# Fitting a helical minibinder to a mixed polar and hydrophobic sheet

How do you cover a protein surface where greasy and polar side chains sit side by side? Burying hydrophobic groups is generally favorable, but a polar group that loses its water needs a new partner. That is the problem posed by the β-strands of our target, S-adenosylmethionine decarboxylase proenzyme from Chloroflexota.

Here is the target: MNQLEPLGILILKSLGTQILLDLENCNSDILDDIDLIKTILKEAASLSGATIIGETFHKFQPVGVTGVVSIAESHICIHTWPEYSYASVDIFSCGDDFNLETASQIIGERLESTDSFSRVIERGLRDGQSNEDSNK

And here is the starting 68-residue minibinder: RTFTQEELQLLNELALQKIQEAESDEEAEAYMRLHGHVNPGLRADEPYDSDELNAAYDDFMAALAANS

Backbone model:
Amino acid sequence: MNQLEPLGILILKSLGTQILLDLENCNSDILDDIDLIKTILKEAASLSGATIIGETFHKFQPVGVTGVVSIAESHICIHTWPEYSYASVDIFSCGDDFNLETASQIIGERLESTDSFSRVIERGLRDGQSNEDSNK
Amino acid sequence: RTFTQEELQLLNELALQKIQEAESDEEAEAYMRLHGHVNPGLRADEPYDSDELNAAYDDFMAALAANS
């Protein structure tokens, strides 16, 4: 039985690389524009070498957008807080199906962010030693 | 409650799956909020807790129960 099931959830594991990107000082009008956010993420995926297979976007009240663009076994996710001029971007790739750094750069430029931070995380089980690079 | 990094990684993946499966904006909202609040915890590289994450987690679990 699943050893991580203390959350009562069937757990799915994947192998890949994740970039967590914090974009500060973004253009708040862009962050609250669901159609433009959708266009930006789809552009970032396409220009980074990916084929989009799905998308889900939601406009929050009073402000804010969350969106996901699916790319085979990969994704680009964004959450915006226009009230703080801030966006959180989660880019995940299994293998080499698109260029994570190119996608990050495009999104940061299109949101007009002037201050950003990113962290790279290796995800999933491998070789029986589970996340051997936890200290990277 | 405090979440381990392993739990946060699993919640990140599960929330994304539920967002993509959701059939309405209302169903997706709780899933999307959890996904957004898990990400700060993933950057922390240690067990993590925040009031925002805990509230989002409670809403997520409620949404799962209501839509299962």

Every structure here is computed, and every outcome is predicted from a modeled interface, not measured.

At the start, the binder's first helix lies against target residues including V68, H75 and R123. Its second helix runs from the target's T56, H58 and F60, past H79, to D22 and R119. We compare each mutant with the parent, meaning the best design so far.

## M32F+P40L

The double mutant M32F+P40L outperforms the starting design in silico. In helix 2, F32 keeps methionine's contacts with target T56, H58 and T66 and adds G67. L40 reaches target W81 and Y86, where proline had no steady partner. Binder D25 lets go of target H58, and binder H35 of target D90.

Added hydrophobic packing plausibly outweighs those losses, though we cannot credit either substitution alone. Both carry forward.

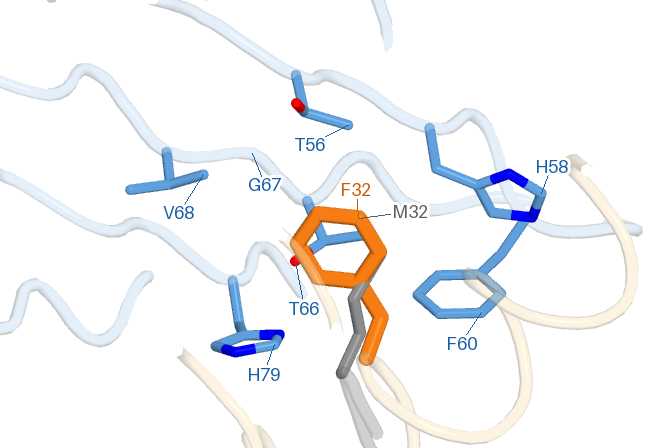
M32F near target T56, H58, T66 and G67, with the old side chain gray, the new one orange and target residues blue. The close-ups each come from a single predicted structure, whose polar contacts are dashed; only those that persist from model to model count as bonds in the text.

## G36I

G36I scores about level with the parent. In helix 2, glycine's backbone hydrogen bond to target H79 gives way to isoleucine packing against F60, H79 and W81. The gain and loss may cancel, and we keep glycine.

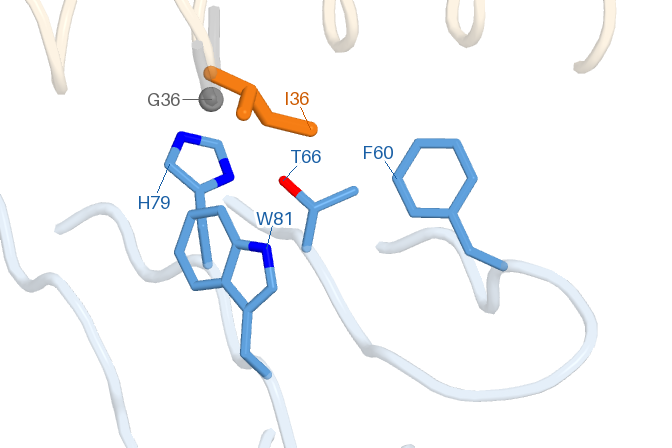
G36I beside target F60, H79 and W81.

## E13Y

With E13Y, predicted binding is essentially unchanged. The helix 1 glutamate forms a salt bridge with target R123, whereas tyrosine finds no lasting contact. Elsewhere, binder H35 regains contact with target D90. The salt bridge seems dispensable here, but the parent stays as it is.

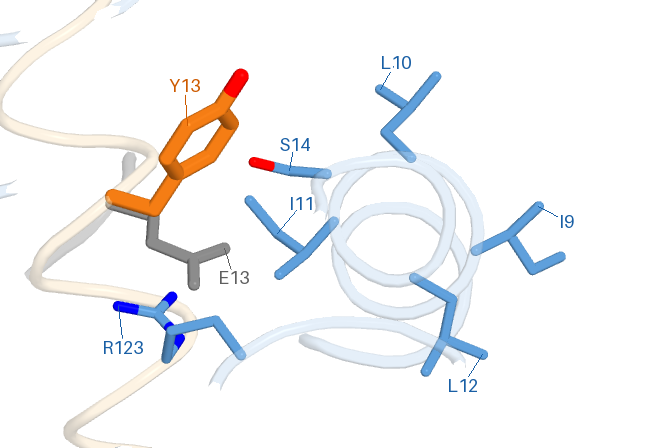
E13Y with target I9 through L12, S14 and R123.

## F32Q

F32Q is expected to be a far weaker binder. Phenylalanine lies across target T56, H58, T66 and G67, while the glutamine mutant cannot be placed reliably, so its contacts are unknown. A polar amide is probably a poor replacement for that broad nonpolar face. F32 stays.

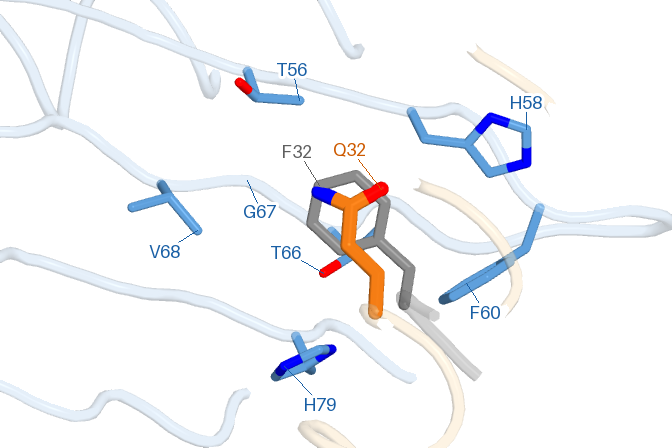
F32Q near target T56, H58, T66 and G67.

## H35F

H35F scores below the parent and is dropped. Histidine, in helix 2, touches target C77 and hydrogen-bonds to H79. Phenylalanine rests against T66, V68 and C77 but cannot make that bond. Binder G36 also loses its bond to target H79, and binder F32 its contact with G67. This spot appears to reward a ring that can hydrogen-bond.

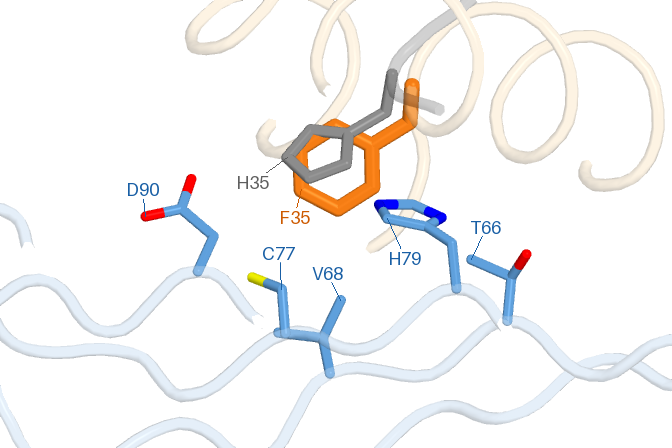
H35F among target T66, V68, C77 and H79.

## A28K

A28K is expected to be a stronger binder. Alanine has no steady target contact from this helix 2 position, and lysine only grazes target T56. Next door, however, binder E29 gains a hydrogen bond to target H58, while binder I19 leaves T56. The benefit may therefore be indirect. This mutant becomes the parent.

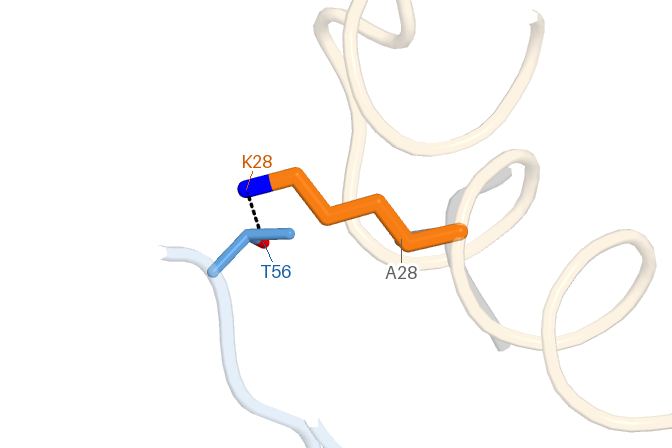
A28K beside target T56.

## F32H+D45Q

Together, F32H+D45Q score far below the parent. The substitutions replace the phenylalanine over target T56, H58, T66 and G67, and a loop aspartate that pairs with target R119. No trustworthy bound arrangement emerges. Polarity at position 32 is a suspect, given F32Q, but removing the charge could matter too. Neither is kept.

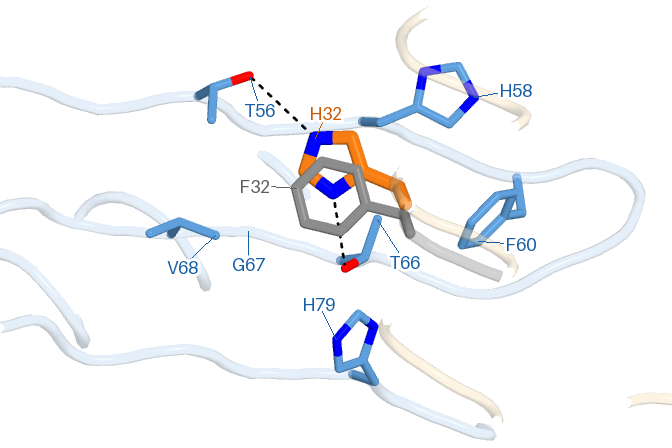
F32H near target T56, H58, T66 and G67.

## F32N

F32N underperforms by a wide margin in silico. Again the model cannot settle how the mutant sits. Asparagine is short and polar, and presumably cannot cover the target patch around T56 and T66 as phenylalanine or the original methionine does. The parent keeps F32.

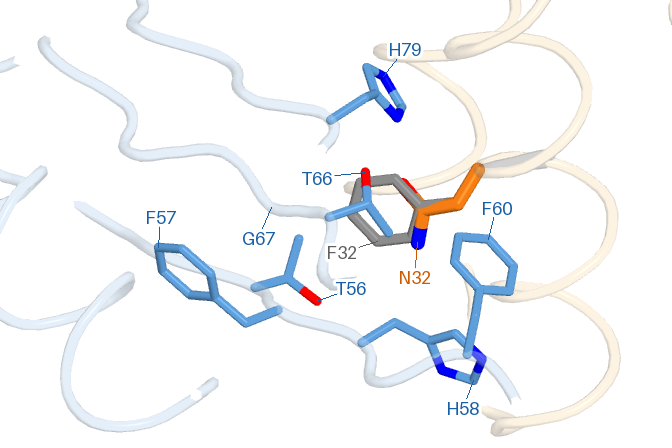
F32N laid onto the parent's pose, near target T56, H58, T66 and G67.

## E6W

E6W makes no appreciable difference in silico. Early in helix 1, tryptophan reaches target G128, where glutamate had no regular partner. Other contacts shuffle: binder D45 gains a salt bridge to target K136, for instance, while binder L42 loses target L20. These shifts bring no evident net benefit, so E6 remains.

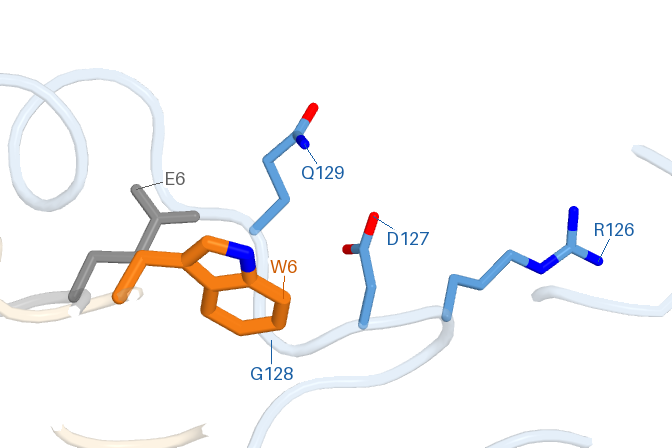
E6W beside target R126, D127, G128 and Q129.

## L40F

The mutant L40F is expected to bind more weakly than the parent. Leucine contacts both target W81 and Y86; phenylalanine keeps only Y86, although binder R43 gains a hydrogen bond to target S88. Branched leucine may simply fit the two rings better, and we retain it.

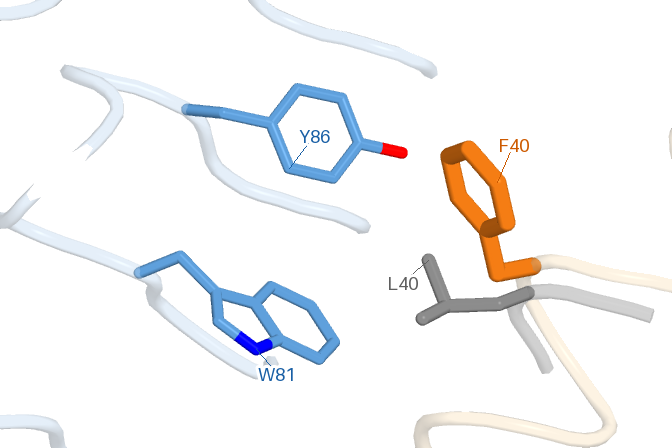
L40F with target W81 and Y86.

## E13F

E13F underperforms the parent in silico. Phenylalanine leans on target H75, F92 and R123 but gives up the salt bridge, and binder L42 loses its backbone hydrogen bond to target R119. Binder I19 returns to target T56.

Remember that E13Y loses the same salt bridge without penalty in an earlier parent, so that loss alone is an unconvincing explanation. Glutamate stays.

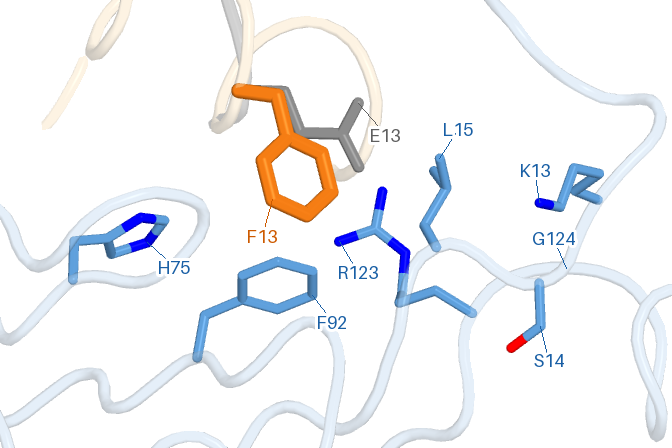
E13F near target H75, F92 and R123.

## Y57W

Y57W scores on a par with the parent. From helix 3, tyrosine just brushes target L4, while tryptophan settles against Q3 and L4. Binder I19 and R43 also pick up target T56 and S88, respectively. Extra contact with the target's N-terminal stretch seems to add little, and the substitution is left behind.

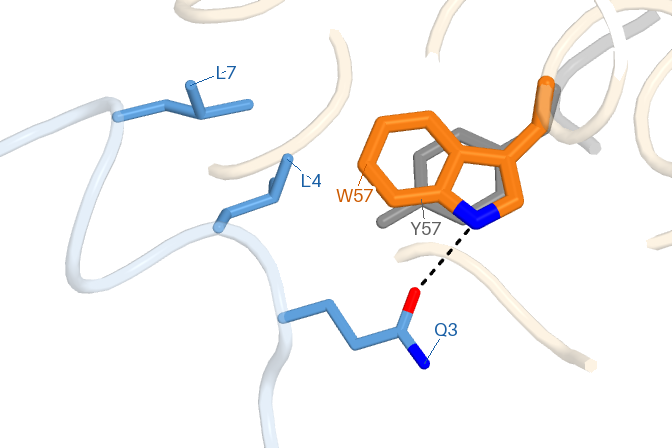
Y57W beside target Q3, L4 and L7.

## R43F

For R43F, the prediction is weaker binding. Arginine, late in helix 2, forms a salt bridge with target D22 and hydrogen-bonds to the backbone of L21. Phenylalanine spreads over target L20, D22, F117, S118 and R119 but supplies neither polar interaction. Elsewhere, binder H35 gains a hydrogen bond to target D90, and binder Q20 loses one to target S70.

Broader packing apparently cannot replace a matched charge, so R43 stays.

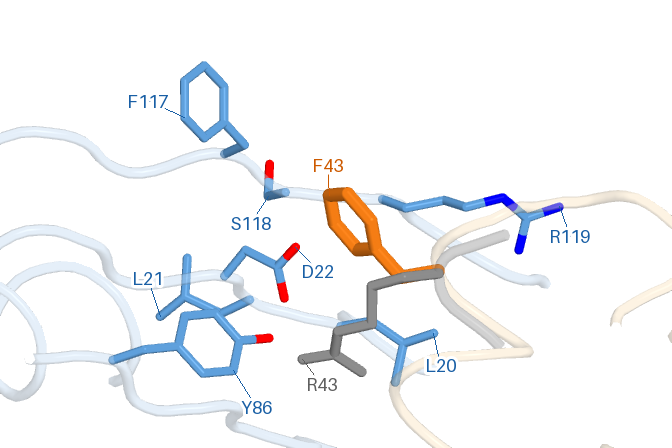
R43F among target L20, L21, D22, F117 and R119.

## Q5I+L14I

Q5I+L14I scores below the parent. Both substitutions lie in helix 1. Position 5 has no steady target contact before or after, while I14 loses leucine's contact with target I9. Binder R43 also loses its bond to the backbone of target L21. Either loss could contribute, and we cannot separate the substitutions. Both are dropped.

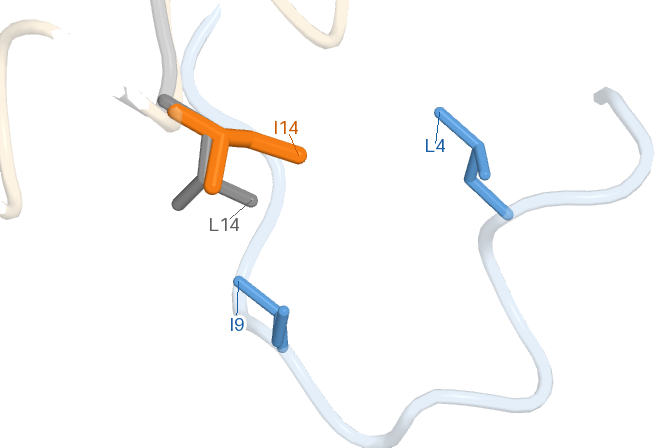
L14I with target L4 and I9.

## N39S

N39S scores above the parent. In helix 2, asparagine only skims target L20, H79, S88 and D90, whereas the smaller serine hydrogen-bonds to D90. Binder N12 gives up its own bond to D90, binder L42 leaves target L20, and binder I19 regains target T56. A short hydroxyl seems better placed than the amide to meet this carboxylate. S39 carries forward.

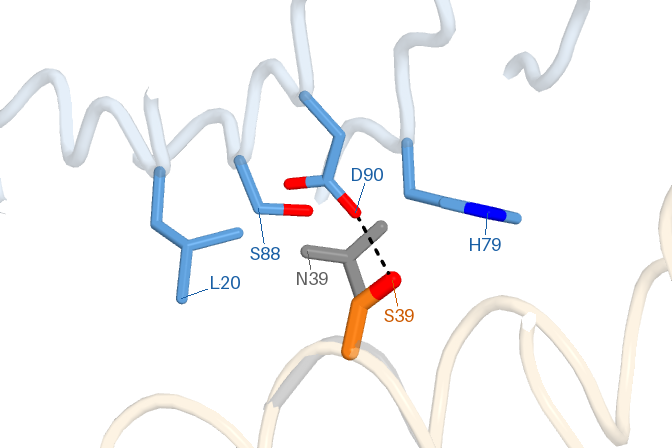
N39S among target L20, H79, S88 and D90.

## E29M

E29M is expected to be a much weaker binder. Methionine still lies against target H58 and F60, but glutamate's hydrogen bond to H58 disappears, as does binder I19's contact with target T56. Since local packing survives, the missing polar interaction is a likely cause. We keep E29.

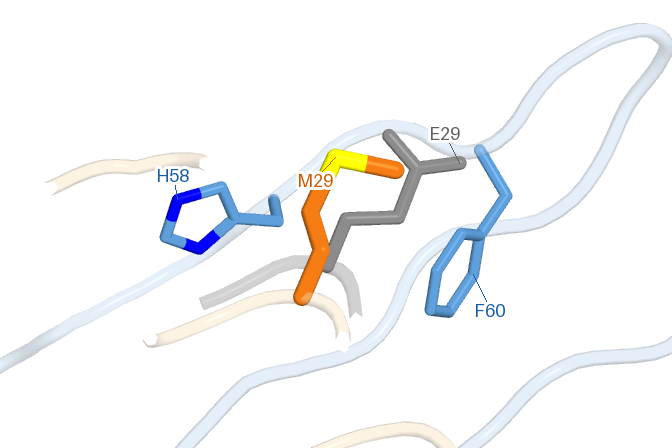
E29M beside target H58 and F60.

## M32F+P40L+A28K+N39S

The best design overall carries M32F+P40L+A28K+N39S. It far outperforms the start in silico, and its interface is predicted with confidence.

Its sequence is: RTFTQEELQLLNELALQKIQEAESDEEKEAYFRLHGHVSLGLRADEPYDSDELNAAYDDFMAALAANS

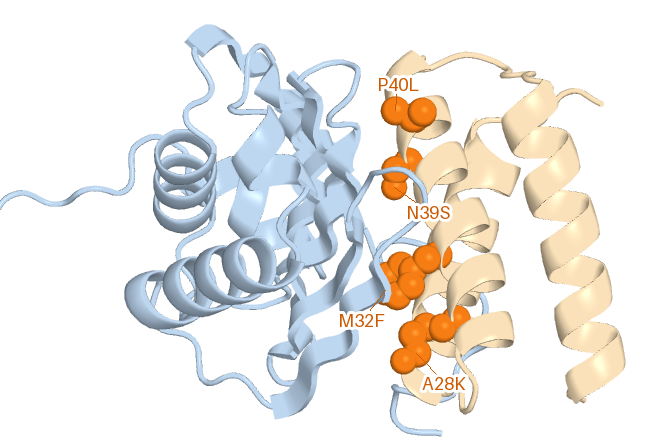
The whole final complex, with the target pale blue, the binder pale orange and side chains that differ from the start as orange spheres.

## What this target wants from a binder

The predictions favor a second helix that matches the target's chemistry patch by patch. Two positions suit hydrophobic side chains: phenylalanine at 32, over target T56, H58, T66 and G67, and leucine at 40, against W81 and Y86.

Around them, the predictions favor specific polar partners: binder E29 for target H58, H35 for target H79, a small hydroxyl at 39 for target D90, and R43 for target D22. In the final model, that arginine also pairs with D90. Lysine at 28 helps, perhaps indirectly. Helix 1 adds support, with L16 against target V68, H75 and C77, and Q20 hydrogen-bonded to target S70.

The predictions argue against polar side chains at 32, phenylalanine at 13 or 40, and trading the hydrogen bonds at 29, 35 or 43 for hydrophobic bulk. Tryptophans at peripheral positions 6 and 57 add contact without improving predicted binding. On this surface, the modeled preference is for side chains that suit their partners in shape and polarity.